A tyrosine on one of the target's helices stands out at this site, meeting both ends of an 83-residue minibinder. The target is a family 1 glycosylhydrolase from Bacilli, possibly one domain of it. All structures and outcomes here are computed rather than measured, and may be mistaken.

Target sequence: VTLHHFDTPKRLFDQGDFLNRETIEAFVSYAIFCFHEFKEVKVWSTFNEIYPVATNQYLLGVFPPGIKYDFTKIVACLHNMMVAHARVVNYFKENELPGEIGVVHSLETKYAATDAPEDKHAAFLDDALSIRFLLDATYLGYYSTETLTALDEICEANQASYHFPEEDFVELKKASTRNDYLGINHYQCHFVN

Starting binder: MILLSQKGDTLRVIVFDDGEILAEAELNIDEDDEKVVTAPNRSDITVIISATPEDDGLFLLEIEIIEDDGGRLEFRLDLPKRN

Predicted structure:
């Protein structure tokens, strides 16, 4: 199997602010432009690094020990990037464009810093947000009860909240059966507290 | 990099090392399934790729890269079955 793909984030939105819903429309418009300009491309990827982009943008600046994130913004950003992905996949498939399209996630296995129950629970919650949330959006097109339960707990512990417009799940659900592939970049394990 | 393609009950897995294919296999995600692959250009490397069904619409993907000299790398991920 020979793969040839166009690395869209590197050219388009290496610093895109997906907290803003208008960024979704801009991404879709740019993707459509690329599909029509680069007809020789056989394999497309919408994103390479959804989770790292969101977390790097919304770090609250509390340095070790005690790194703190703005989880309201992180969750919104992750969701909006997946909606943008879904919109692009749906356009690609509904217009019967030649080739394949998918997404690459940067997934990093998290381990508890100790065997203490609170450290194991923190690792579980971090995996739910950094891994399961994105896999649910990619493969299911909705967030499972397990993901939402973990997300509720994360938000309560961090004085954060989330809201997902119902219309987004129409796009996510359609795209979940249309992705040609899922790529996984696995860098290293990180310990969480 | 690992590349996954889910179609029906079949999962296609491609494992890349430095841009080259290290292993390629197809697995049934509704059964305990395992494929053992010798890397095409690396006779000293064996890749074991397996899928194990789990509760709640999930399956476990495991990838083990085993070197003749005893080196061992392991990747494990719980994945939802797509619709």
């Amino acid at each position: 199997v020979t793969l040839h793909h166009f690395d869209t984030p590197k050219r388009l939105f290496d610093q895109g602010d997906f907290l803003n819903r208008e960024t979704i429309e801009a991404f879709v418009s740019y993707a459509i432009f690329c599909f029509h300009e680069f007809k020789e491309v056989k394999v497309w990827s919408t994103f390479n690094e959804i989770y790292p982009v969101a977390t790097n943008q919304y770090l609250l600046g509390v340095f070790p020990p005690g790194i703190k994130y703005d989880f309201t913004k992180i969750v919104a950003c992750l969701h909006n990037m997946m909606v943008a992905h879904a919109r692009v996949v749906n356009y690609f498939k509904e217009n019967e464009l030649p080739g394949e399209i998918g997404v690459v996630h940067s997934l990093e296995t998290k381990y508890a810093a100790t065997d203490a129950p609170e450290d194991k629970h923190a690792a579980f919650l971090d995996d739910a947000l950094s891994i399961r949330f994105l896999l649910d959006a990619t493969y299911l097109g909705y967030y499972s009860t397990e993901t939402l339960t973990a997300l509720d707990e994360i938000c309560e512990a961090n004085q954060a909240s989330y809201h997902f417009p119902e219309e987004d799940f129409v796009e996510l659900k359609k795209a979940s059966t249309r992705n040609d592939y899922l790529g996984i970049n696995h860098y290293q394990c990180h310990f969480v507290n | 990099m690992i590349l996954l393609s889910q179609k029906g009950d079949t999962l296609r897995v491609i494992v890349f090392d430095d841009g080259e294919i290290l292993a390629e296999a197809e697995l049934n995600i509704d059964e305990d399934d395992e494929k053992v692959v010798t890397a095409p250009n690396r006779s000293d490397i064996t890749v074991i790729i397996s899928a194990t069904p789990e509760d709640d619409g999930l399956f476990l993907l495991e990838i083990e890269i085993i070197e003749d000299d005893g080196g061992r790398l392991e990747f494990r991920l719980d994945l939802p079955k797509r619709n």

The binder's first strand pairs with the backbone of target L182 and I184, while its seventh lies against target L107, L135 and that tyrosine, Y139. Each variant modifies the working design, meaning the best so far, and is compared with it.

## Variant 1

Q: What do the loop replacements D56Y, R82Y and N83Q do?

A: The variant ranks lower and is dropped. Y56 removes a negative charge near target E146, but the tail gives up hydrogen bonds to the backbone of target S176 and L140. Those losses, with reduced packing elsewhere, may outweigh the relief.

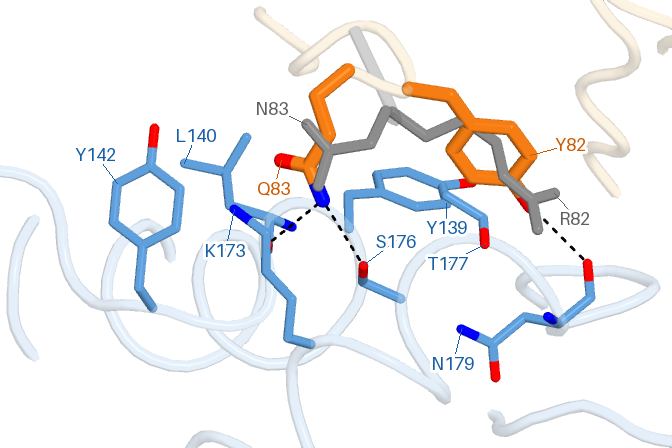
R82Y and N83Q near target Y139, L140, S176 and N179, with old side chains gray, new ones orange and target residues blue. Each close-up shows one of several predicted models, with close polar atoms joined by dashes; the text follows the consensus of the predictions, so the two can differ.

## Variant 2

Q: How do M1Y and E24Y, on strands 1 and 3, fare?

A: They are predicted to bind far worse and are discarded. M1 rests on target V104, whereas Y1 meets target L3 and G183 through N185. A rigid ring may fit less well than flexible methionine, though Y24, away from the interface, could also contribute.

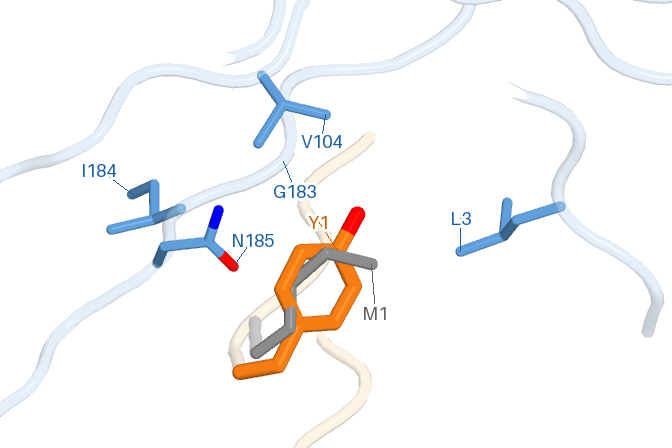
M1Y among target L3, V104, G183, I184 and N185.

## Variant 3

Q: What follows from L3A, L58I and K81S?

A: The set is expected to hurt and is not kept. On strand 1, alanine no longer reaches target Y181. On strand 6, isoleucine loses target R132, and loop residue 81 gives up a faint touch on target L140. Reduced packing is the likely cost.

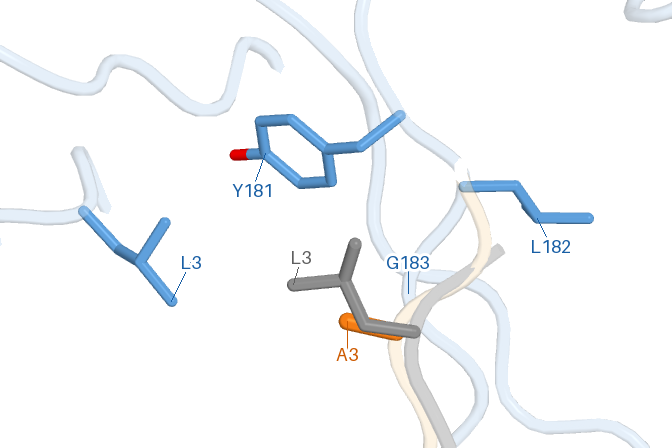
Binder L3A beside target Y181, L182 and G183.

## Variant 4

Q: What happens with L4E and Q6V on the first strand?

A: The variant ranks far lower and is set aside. Originally L4 lies against target I184, and Q6 against target Y139. The new complex cannot be placed reliably, so its contacts are unknown. Putting a charge into a hydrophobic spot is one plausible cause.

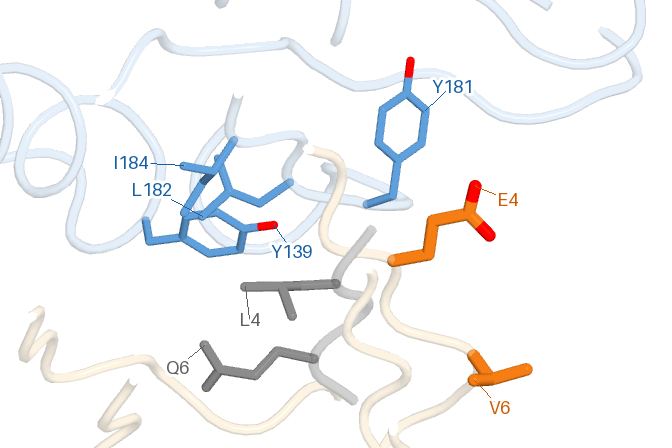
L4E and Q6V with target Y139, L182 and I184.

## Variant 5

Q: What comes of I65E, R76E and R82Q?

A: This combination comes out ahead in the prediction and becomes the working design. In the tail, Q82 loses the hydrogen bond to target N179 but keeps the one to target S176 and adds packing on target Y139. E65 and E76, on strands 6 and 7, only graze the target. Both tail fit and the more negative charge could matter.

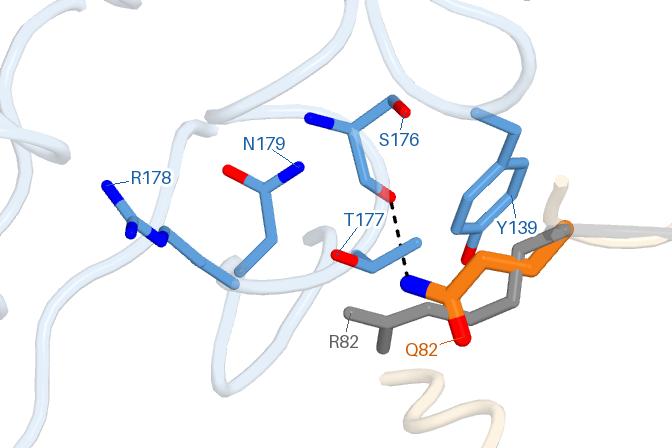
R82Q near target Y139, S176, T177 and N179.

## Variant 6

Q: How does the design respond to T38Q, L58R and I63V?

A: It ranks about the same, so none is kept. R58 forms a salt bridge with target D136, but trades leucine's packing on target R132 for a close like charge, and these effects may cancel. Strand positions 38 and 63 stay clear of the target.

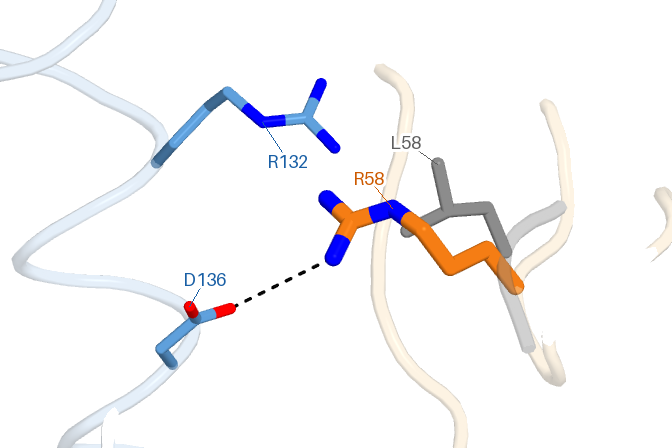
L58R beside target R132 and D136.

## Variant 7

Q: What about S5R, D56K and D78S?

A: The variant is predicted to bind better, and all three carry forward. R5 retains the hydrogen bond to the backbone of target D180, adding a salt bridge with target E100 and packing on target Y181. K56 pairs with target E146, where aspartate had no lasting contact. Position 78 still just brushes target L135. Matching the two acids probably explains the gain, though neither pairing is tested alone.

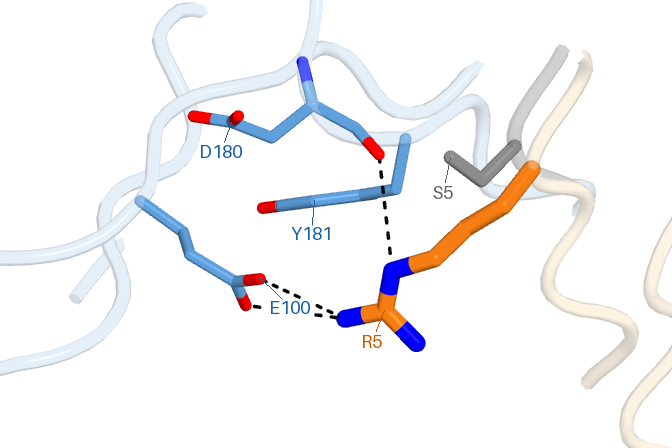
S5R with target E100, D180 and Y181.

## Variant 8

Q: Where do Q6M, E65A and E76V leave the design?

A: It comes out level in the prediction, and the working design stands. Methionine covers target Y139 as glutamine does, and A65 loses only a glancing contact. V76 keeps a backbone hydrogen bond to target T109 but lets go of target Y111, suggesting that the Y111 contact is dispensable here.

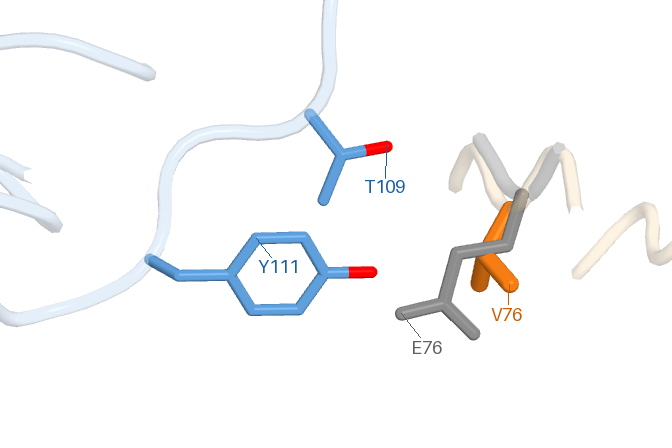
E76V beside target T109 and Y111.

## Variant 9

Q: What is the effect of F75I, E76D and N83D?

A: They are expected to hurt greatly and are dropped. On strand 7, F75 packs against target I184 and Y187, while the smaller isoleucine only skims the surface. D76 leaves target T109 and Y111 for a salt bridge with target R132, and D83 loses the hydrogen bonds to target Y139 and L140. The binder shifts, perhaps because several anchors go at once.

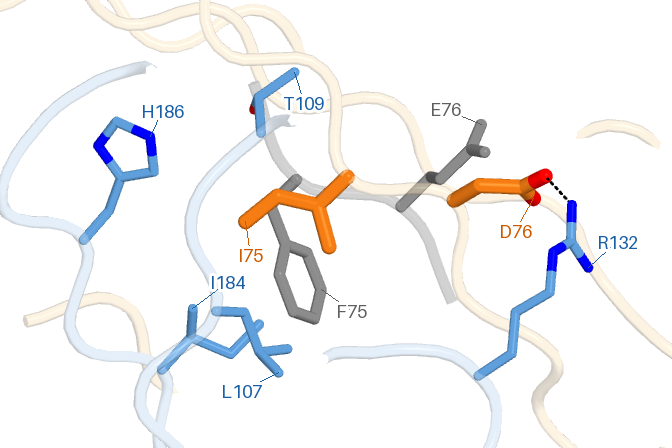
F75I and E76D near target T109, R132, I184 and H186, with the old binder laid onto the new pose.

## Variant 10

Q: How do E65R, L73S and E74L compare?

A: The ranking hardly moves, and they are not adopted. Positions 65, 73 and 74 all lose touch with target Y187, while L74 gains a backbone hydrogen bond with target H190. Strand 7 seems to exchange one attachment for another.

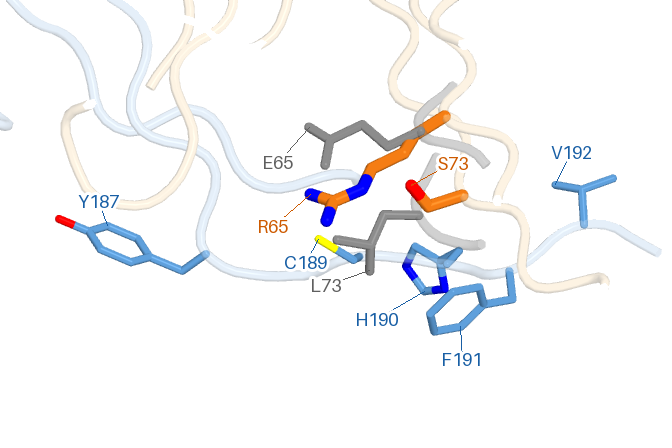
L73S and E65R near target Y187, C189, H190 and F191.

## Variant 11

Q: What do K56G, E74L and E76R bring?

A: Predicted binding is about unchanged, so the working design stays. Glycine removes the salt bridge with target E146, and R76 loses target T109 and Y111. New packing of L74 on target F191 may compensate, or those polar contacts may be worth little.

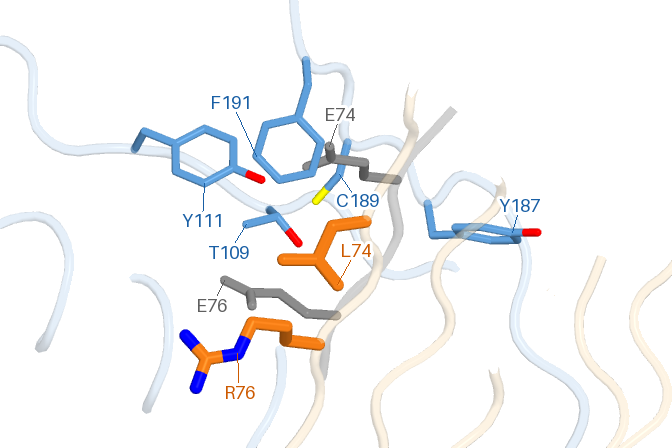
E76R and E74L with target T109, Y111, Y187 and F191.

## Variant 12

Q: How does the first strand take L4V and Q6D?

A: The pair comes out behind in the prediction and is discarded. Valine preserves the backbone pairing but loses leucine's packing on target L182 and I184. Aspartate no longer holds target Y139. Both side chains may simply be too short.

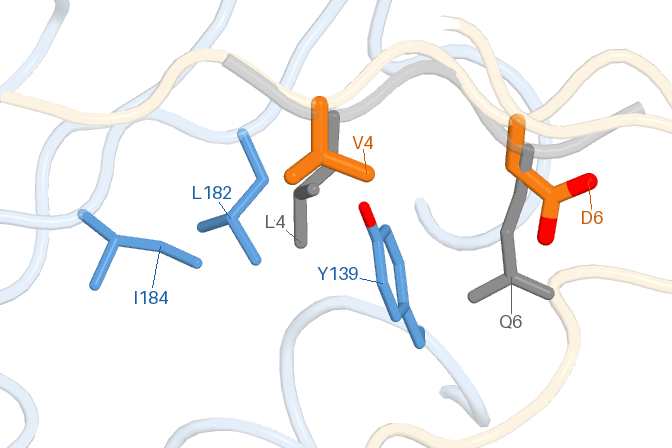
L4V and Q6D beside target Y139, L182 and I184.

## Variant 13

Q: What happens when L58R accompanies L73S?

A: The variant ranks higher, and both join the working design. R58 again bridges to target D136, but now also preserves packing on target R132 despite their like charges. S73 releases target Y187. Each replacement appeared earlier in a level variant, so the retained packing is only a possible explanation.

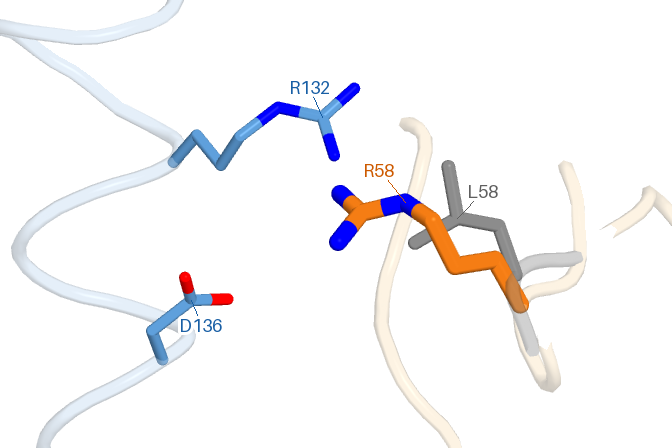
L58R with target R132 and D136.

## Variant 14

Q: What results from E67Y, G71E and E74L, on strands 6 and 7?

A: They are expected to make little difference and are left out. None of these positions holds a steady contact with the target before or after, which fits the outcome.

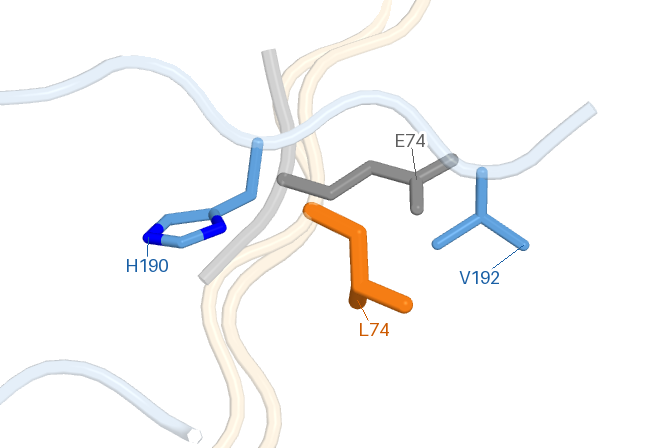
E74L with target H190 and V192.

## Variant 15

Q: And Q6M together with G71E and E74L?

A: This variant ranks about level and is not kept. M6 maintains the packing on target Y139, and E71 grazes target H190. L74 gains a backbone hydrogen bond with target C189 and rests on target F191. The contacts do not explain why these additions bring no advantage.

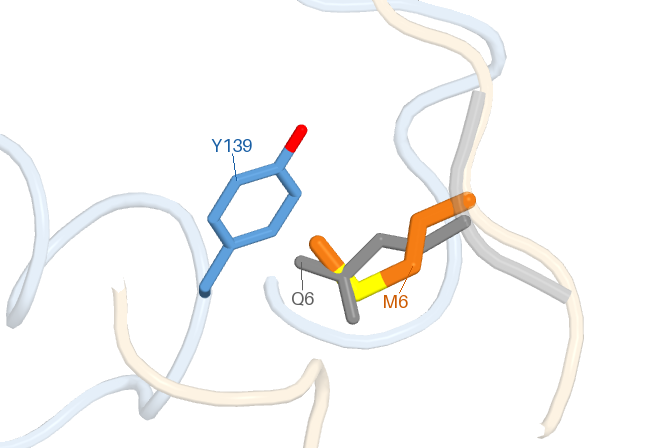
Q6M beside target Y139.

## The resulting design

The best design overall is variant 13, which carries S5R, D56K, L58R, I65E, L73S, R76E, D78S and R82Q. It is predicted to bind far better than the start, with a confidently modelled interface.

Final sequence: MILLRQKGDTLRVIVFDDGEILAEAELNIDEDDEKVVTAPNRSDITVIISATPEDKGRFLLEIEEIEDDGGRSEFELSLPKQN

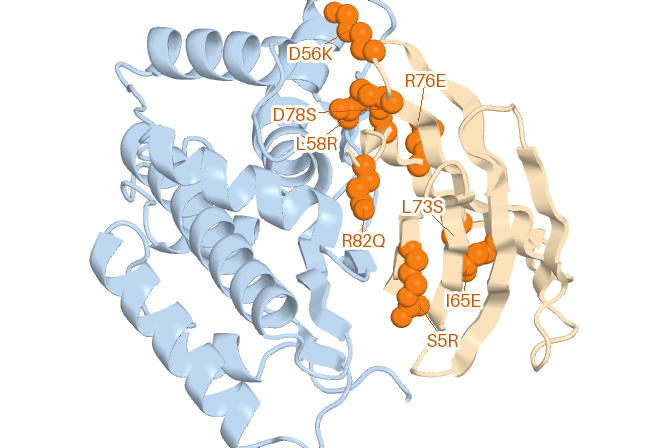
The whole final complex, target pale blue and binder pale orange, with side chains that differ from the start as orange spheres.

## What this target wants

The predictions favor a first strand paired with target L182 and I184, with methionine at binder position 1, leucines at 3 and 4, and glutamine or methionine at 6 to reach target Y139. On strand 7, aromatic F75 joins L77, L79 and P80 in covering a largely hydrophobic surface. The amide residues Q82 and N83 hold the tail against the target's helices.

Around this core, the favored designs place long, positive side chains at 5, 56 and 58, facing target E100, E146 and D136 respectively. Position 56 seems negotiable, as does 76.

The changes to avoid are a ring at 1, shorter side chains at 3, 4, 6 or 75, a charge at 4, and loss of the hydrogen bonds at 83. Because replacements always come in groups, each of these preferences remains an inference.